# Substitutions in a minibinder against a Microcella VapC family toxin

Target, a type II toxin-antitoxin system VapC family toxin from Microcella sp.: MRALLDTNTLLWWFQEPSRLTRAQYDTLADERHDIAVSSVSVAEISIKTSIGKLTGAEGITEWIARQGFRELPFANRHALPLADLPLHHRDPFDRMLVAQCIADDLVLITGDRRLSDYAIETIT

Starting binder, 67 residues: NPDDSFHFVAYPVEDAPQFGREAHRKLQEILASGAVTLDELRRAAEAGADSVEVEFEGRRYRVRIFR

The predicted pose of the binder on its target:
């Protein structure tokens, strides 16, 4: 399976895995899966930290690498689907993650059921 | 049934709490050695424990219990 973590699911895997569903936990724990973490999620974490909305994410990039997770930069090919993305969800970070899933044919691991309204596979 | 409602990970007792694939893998090694059994962990979890300490290869580990 090739999958992308959303930002909250990444943070829960890092700090509070009891918030994950069974399906999410089992997907992340299975080392046979190709799990990506987007630079968009790291940017969201950095922004939220800078404005005081998030604490405790120190060392997350080193921890991501130790998981065997793949770093996924936000490339120009990922931006193209945004132009035609329906307005089911307005969060620009989430929309960029959905666009990456469309462009690269990734399953999105997310707790936000509204993102399953897009034409992507989700694990909720 | 059931469940399945509990997860377990393991990390050295001297370290800060660790989650993720490394901690999951360490638990599997400890279970395979017989230093603790899954039934023992499930019973501890049902009794409300948040962790169990075990010795494995000369080092003390915390087996963290969560849902």
């Amino acid at each position: 399976m090739r999958a992308l973590l959303d930002t909250n699911t990444l943070l829960w895997w890092f700090q509070e895995p009891s918030r994950l569903t069974r399906a999410q936990y089992d997907t992340l724990a299975d080392e046979r899966h190709d799990i990506a973490v987007s630079s968009v999620s790291v940017a969201e974490i950095s922004i939220k930290t800078s404005i005081g909305k998030l604490t405790g994410a120190e060392g997350i990039t080193e921890w991501i690498a130790r998981q065997g997770f793949r770093e996924l930069p936000f490339a120009n090919r990922h931006a193209l689907p945004l132009a035609d993305l329906p307005l089911h969800h307005r969060d620009p970070f989430d929309r960029m993650l959905v666009a990456q899933c469309i462009a690269d044919d990734l399953v999105l691991i997310t707790g936000d059921r509204r993102l399953s309204d897009y034409a992507i596979e989700t694990i909720t | 049934n059931p469940d399945d409602s509990f997860h377990f990970v393991a990390y050295p007792v001297e370290d800060a709490p660790q989650f993720g694939r490394e901690a999951h893998r360490k638990l599997q090694e400890i279970l395979a050695s017989g230093a603790v059994t899954l039934d023992e962990l499930r019973r501890a979890a049902e009794a409300g424990a948040d962790s169990v300490e075990v010795e494995f290869e000369g080092r003390r580990y915390r087996v963290r219990i969560f849902r």

The target site combined ring-bearing side chains (Pro17, Tyr25, Trp63, Phe69), charged groups (Arg22, Glu31, Arg66) and accessible backbone at Leu28, Asp30 and Gln67. Nothing was measured in the laboratory: all structures were predicted, and each effect was judged by a computed interface score.

Each round altered the parent sequence, meaning the best binder so far, and only a superior variant replaced it. Residues below belong to the binder unless assigned to the target.

## The amino terminus and the central contacts

Round 1 tested p.Asn1Arg at a loop position with no stable target contact. The score was essentially unchanged. Arg1 found no lasting partner either, which probably left its charge with little to contribute.

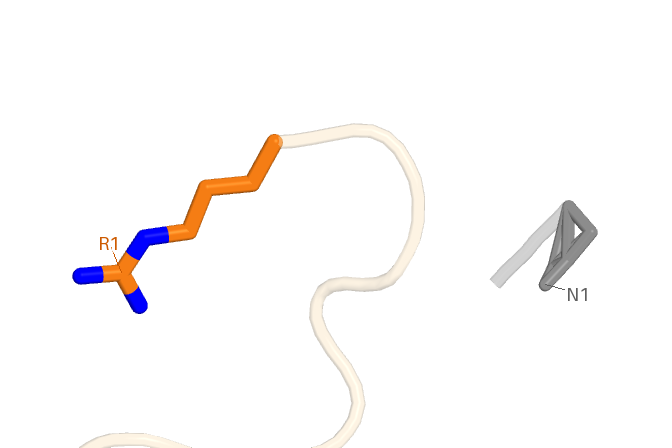
Close-up of p.Asn1Arg with the old binder laid onto the new pose, the old side chain gray and the new one orange; target residues, blue in close-ups, are too distant to appear. Here and below, any dashes link polar atoms that lie close in one sampled model; the discussion ignores those that don't recur across predictions.

Round 2 introduced p.Phe19Arg + p.Arg21Gly. Loop residue Phe19 had rested against target Gln15 and Pro17. Arg21, in the first helix, had hydrogen-bonded to the backbone of target Leu28, Asp30 and Gln67 and lain against target Glu31, Gln67 and Phe69. The variant was far inferior by the score. It could not be placed reliably, plausibly because an aromatic contact and a hydrogen-bond network were removed together.

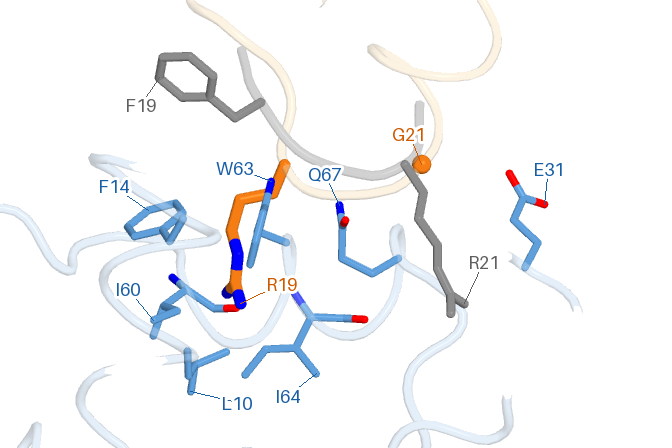
The p.Phe19Arg + p.Arg21Gly variant laid onto the earlier pose, near target Phe14, Glu31, Trp63 and Gln67.

In round 3, p.His7Tyr + p.Phe66Tyr altered two strands. His7 had contacted target Arg22 and Tyr25, and Phe66 target Pro17, Ser18 and Tyr25. By the score, this pair was inferior. Its docking was uncertain; extra bulk or hydroxyl groups may have suited this patch poorly.

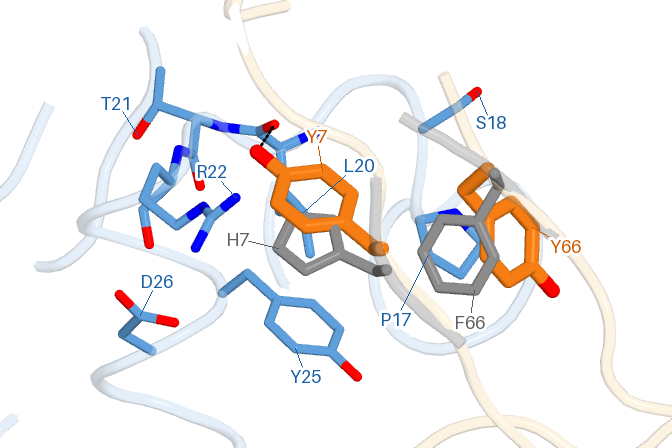
The p.His7Tyr + p.Phe66Tyr substitutions beside target Pro17, Ser18, Arg22 and Tyr25.

Round 4 combined p.Phe19Tyr + p.His24Phe. Phe19 had touched target Gln15 and Pro17, while helical His24 had hydrogen-bonded to target Tyr25 and leaned on target Ala29. The result scored as far inferior, and no dependable complex emerged. Phenylalanine cannot make histidine's hydrogen bond, a possible cause that this pairing did not isolate.

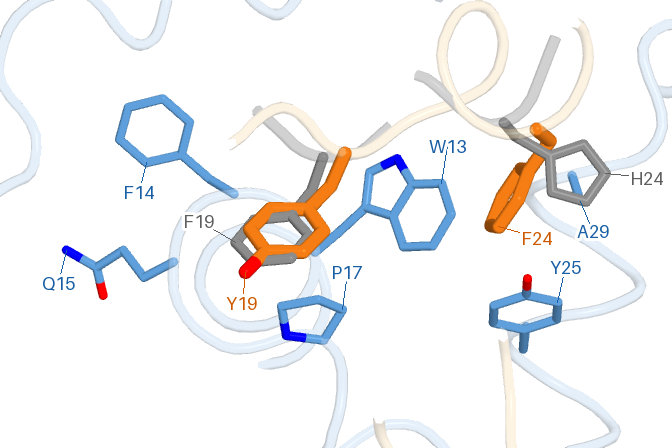
The p.Phe19Tyr + p.His24Phe substitutions with target Gln15, Pro17, Tyr25 and Ala29.

## The first strand and the flanking loops

Round 5 made p.Phe6His in a loop that only grazed target Arg22 at this position. Variant and parent sequence scored about level. His6 remained marginal, His24 gained packing against target Tyr25, His7 lost its contacts with target Arg22 and Tyr25, and Phe66 also left target Tyr25. These shifts may have offset one another.

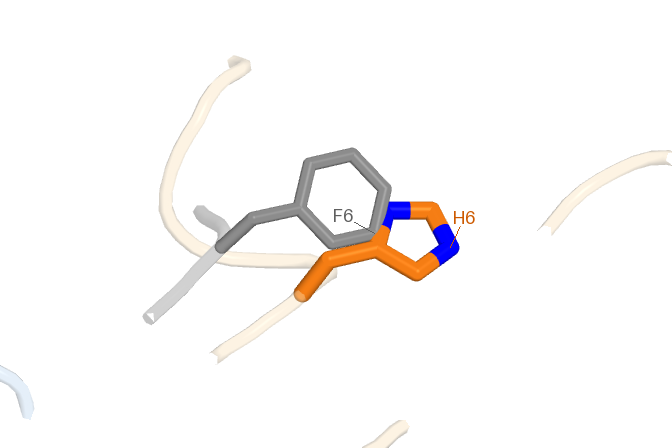
The p.Phe6His substitution, with no target residue near enough to draw.

Round 6 applied p.Asp4Ser + p.Phe6Lys to the same loop. Asp4 had lain against target Arg22 and hydrogen-bonded to it through its own backbone, whereas Phe6 had merely brushed it. The score rated the variant far inferior. No credible binding arrangement was found; removing an acid and adding a base near an arginine may have created repulsion.

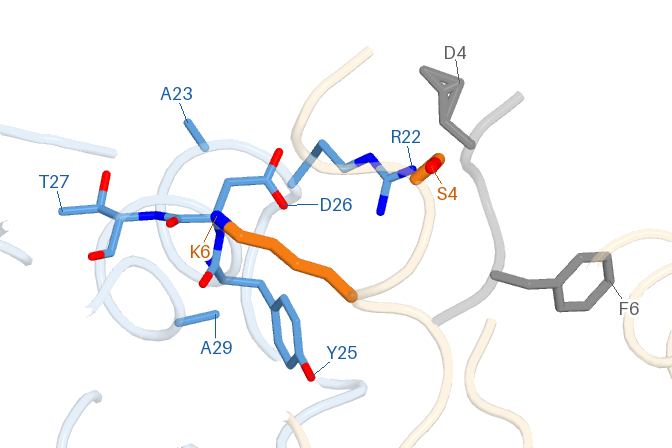
The p.Asp4Ser + p.Phe6Lys variant laid onto the earlier pose, near target Arg22, Tyr25 and Asp26.

In round 7, p.Phe8Ile + p.Glu22Leu replaced a strand residue that skimmed target Tyr25 and a helix residue salt-bridged to target Arg66. This combination was inferior by the score, and its placement was unresolved. Leucine cannot keep the charge pair, although the change at position 8 may also have mattered.

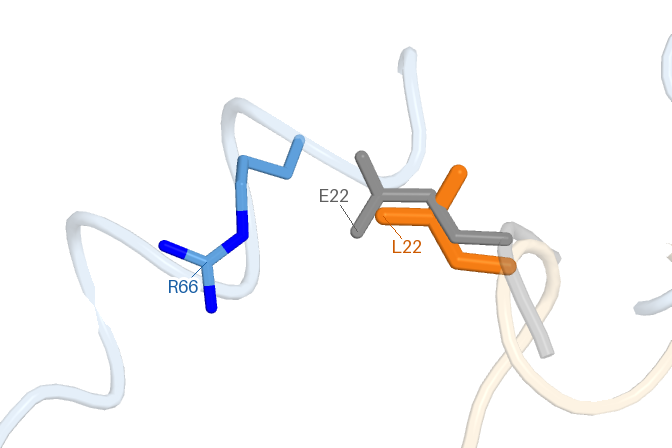
The p.Glu22Leu substitution opposite target Arg66.

Round 8 examined p.His7Val + p.Phe19Tyr. His7 had met target Arg22 and Tyr25, and Phe19 target Gln15 and Pro17. Superior by the score, the variant became the parent sequence. Val7 nestled against target Pro17, Ser18 and Tyr25, while Tyr19 touched target Gln15 and made a main-chain hydrogen bond to target Trp63. His24 gained packing on target Tyr25 as Phe66 lost it. Compact, strand-favoring valine may have fitted well between the target's rings, but neither substitution was tested alone.

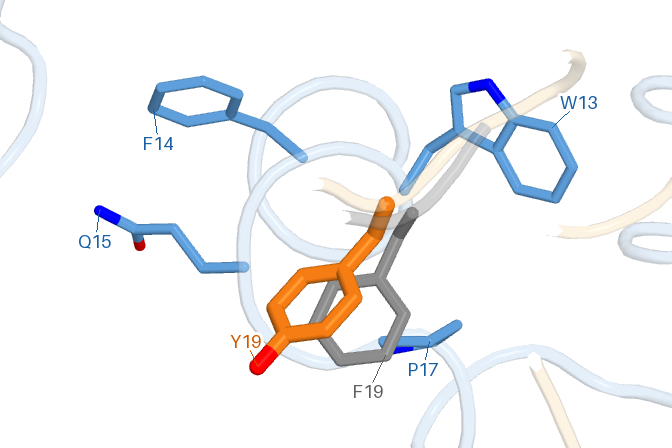
The p.Phe19Tyr substitution beside target Trp13, Phe14, Gln15 and Pro17.

## The first helix and the loop entering it

Round 9 tested p.Tyr19Leu + p.Gly20Pro. Tyr19 had engaged target Gln15 and Trp63, and Gly20 had made glancing contact with target Trp13, Trp63 and Gln67. The pair proved far inferior by the score and gave no trustworthy pose. Proline restricts the backbone and lacks an amide hydrogen, so it may have distorted the loop; losing the aromatic ring was another possible cause.

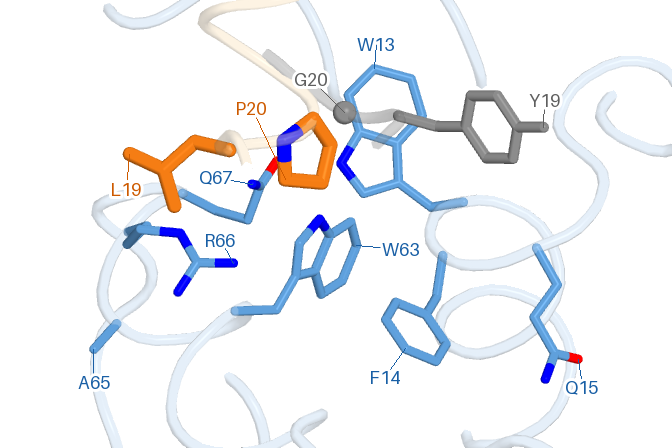
The p.Tyr19Leu + p.Gly20Pro variant laid onto the earlier pose, near target Trp13, Gln15, Trp63 and Gln67.

Round 10 brought p.Pro2Leu + p.Arg21Met. Pro2 had scarcely reached target Arg22, whereas Arg21 had bonded to the backbone of target Leu28, Asp30 and Gln67. An inferior score followed. Leu2 stayed peripheral, and Tyr19 gained contact with target Pro17. Met21 lay against target Ala29 and Glu31 and kept its own main-chain bond to target Gln67, but the guanidinium hydrogen bonds were gone, the likeliest source of the decline.

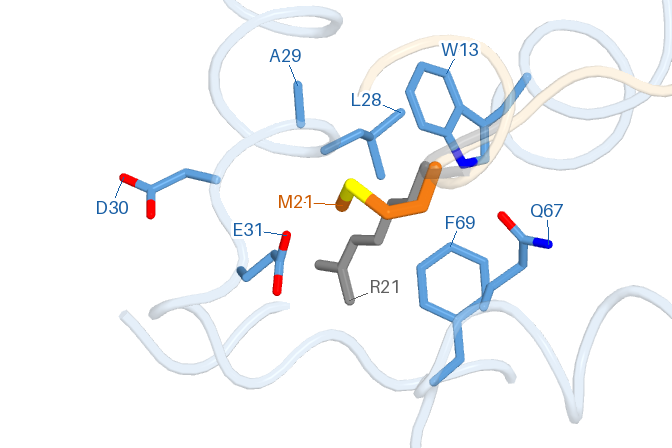
The p.Arg21Met substitution among target Leu28, Ala29, Asp30, Glu31 and Gln67.

In round 11, p.Arg21Met + p.Arg25Glu changed the same backbone-binding arginine and a helical neighbor salt-bridged to target Glu31. The variant was far inferior by the score. No reliable complex was predicted; placing a carboxylate opposite target Glu31 probably compounded the loss of Arg21.

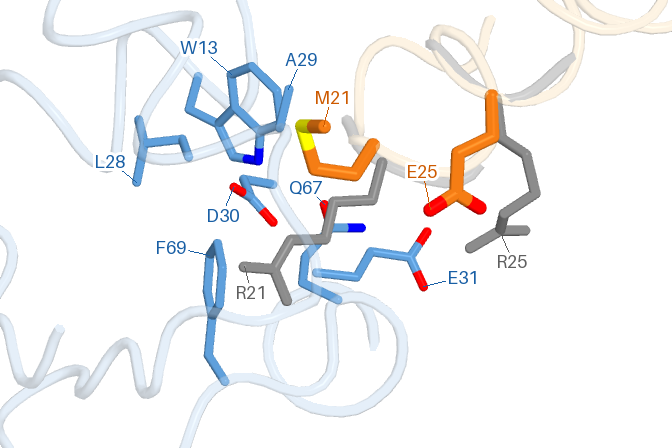
The p.Arg21Met + p.Arg25Glu variant laid onto the earlier pose, near target Leu28, Asp30, Glu31 and Gln67.

## The surface around target Pro17 and Tyr25

Round 12 repeated p.Asn1Arg, now in a parent sequence whose Asn1 made main-chain hydrogen bonds to target Arg22 and Asp26. It scored as superior and was carried forward. Arg1 kept both bonds and added packing against target Tyr25, apparently outweighing the nearby like charge of target Arg22. The contrast with round 1 suggested that the longer side chain helped only once the terminus lay against the target.

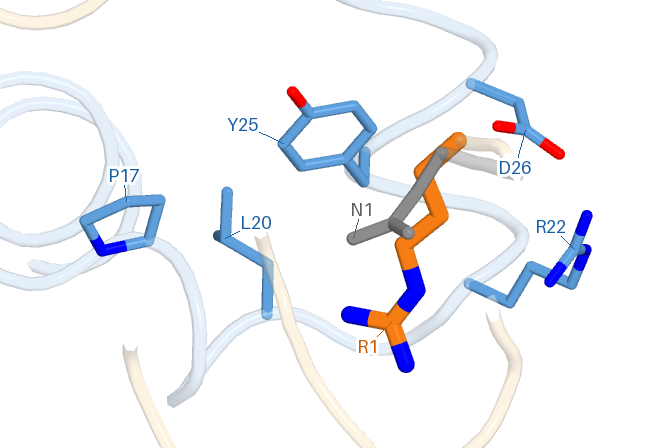
The p.Asn1Arg substitution beside target Arg22, Tyr25 and Asp26.

Round 13 introduced p.Phe8Gln + p.Glu22Ala. Phe8 had lightly touched target Tyr25, and Glu22 had paired with target Arg66. By the score, the outcome was far inferior. Gln8 contacted target Pro17 and Tyr25 and formed hydrogen bonds with target Ser18 and Tyr25, while Tyr19 reached target Pro17. However, Ala22 had no stable partner, and Arg1 lost its hold on target Arg22, Tyr25 and Asp26. The local gains seemingly failed to repay those losses.

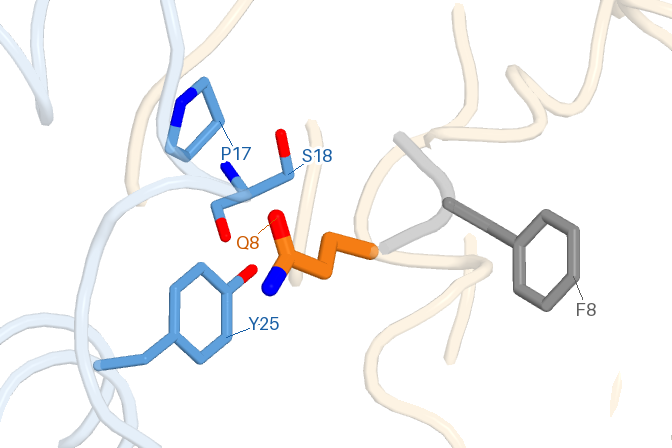
The p.Phe8Gln substitution with target Pro17, Ser18 and Tyr25.

Round 14 made the reversion p.Tyr19Phe, at a residue touching target Gln15 and bonded through its backbone to target Trp63. The score hardly moved, so Tyr19 stayed. Both contacts persisted, implying that the hydroxyl was dispensable and pointing indirectly to Val7 for the gain in round 8 and Phe24 for the loss in round 4.

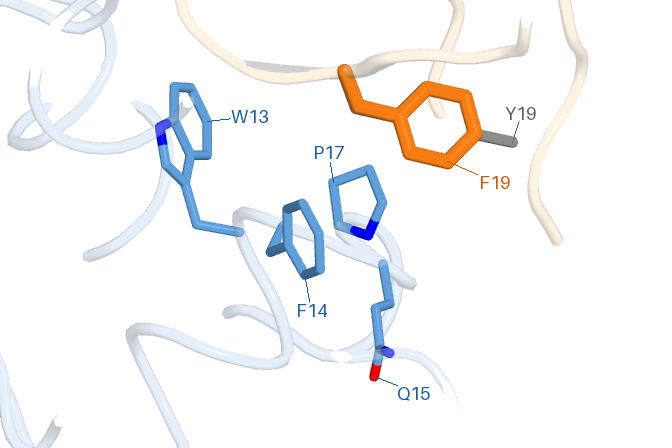
The p.Tyr19Phe substitution beside target Trp13, Phe14, Gln15 and Pro17.

In round 15, p.Phe66Met replaced a third-strand residue resting on target Pro17. The two were comparable by the score, and Phe66 was retained. Met66 preserved the contact, Tyr19 also reached target Pro17, and Gln18 lost a hydrogen bond to target Arg66. A flexible nonpolar side chain appeared sufficient here.

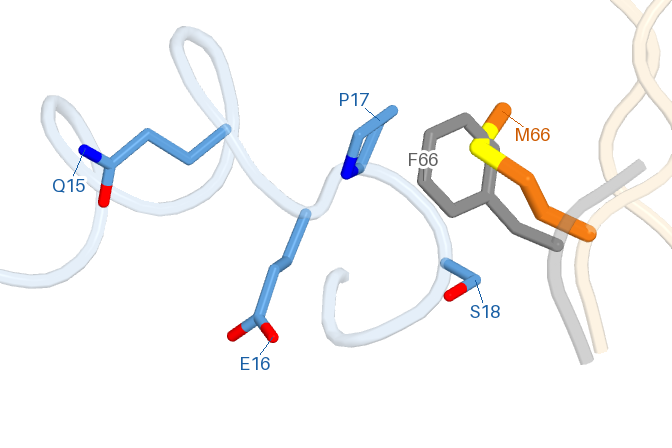
The p.Phe66Met substitution near target Gln15, Glu16, Pro17 and Ser18.

Round 16 tested p.Arg1Met + p.Pro2Lys. Arg1 had made main-chain bonds to target Arg22 and Asp26 and lain against target Tyr25, while Pro2 had no persistent contact. The variant was superior by the score and became the parent sequence. Met1 bonded through its backbone to target Tyr25. Lys2 hydrogen-bonded to the backbone of target Ser18 and Leu20 and stretched along target Leu20, Thr21, Arg22 and Tyr25. This new anchor, relief of repulsion between Arg1 and target Arg22, or both could explain the gain.

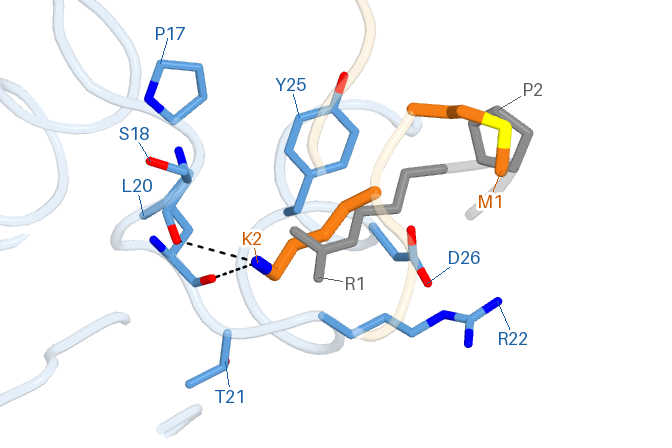
The p.Arg1Met + p.Pro2Lys substitutions with target Ser18, Leu20, Thr21, Arg22 and Tyr25.

## The whole interface

Best design overall: MKDDSFVFVAYPVEDAPQYGREAHRKLQEILASGAVTLDELRRAAEAGADSVEVEFEGRRYRVRIFR

This design carried p.Asn1Met + p.Pro2Lys + p.His7Val + p.Phe19Tyr. It was far superior to the start by the score, and its interface was confidently predicted.

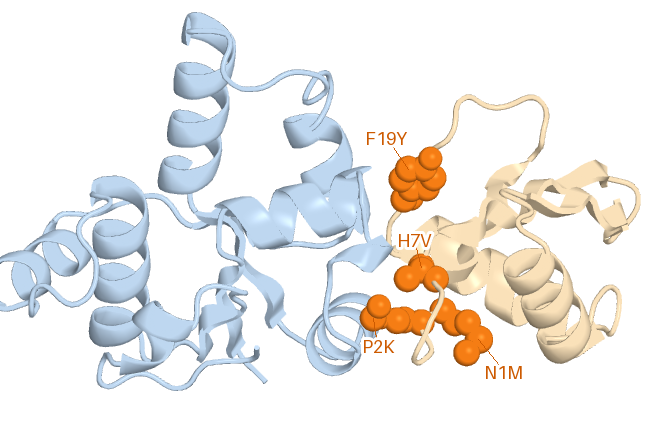
The final complex, with the target pale blue, the binder pale orange and side chains differing from the start as orange spheres.

The predictions favored long, basic hydrogen-bond donors reaching target backbone, Lys2 and Arg21, together with Arg25 opposite target Glu31. Around target Pro17 and Tyr25, they favored a compact nonpolar residue at position 7, hydrogen-bonding His24, and phenylalanine or methionine at position 66. Either phenylalanine or tyrosine served at position 19, against target Gln15.

The changes to avoid were less certain because all came in pairs. The predictions disfavored variants that replaced Arg21 or His24, reversed the charge at position 25, put proline at position 20, placed tyrosines at positions 7 and 66, or made positions 4 and 6 more positive. They also disfavored replacing Phe8 and Glu22 together, although in the final model it was Gln18 that engaged target Arg66.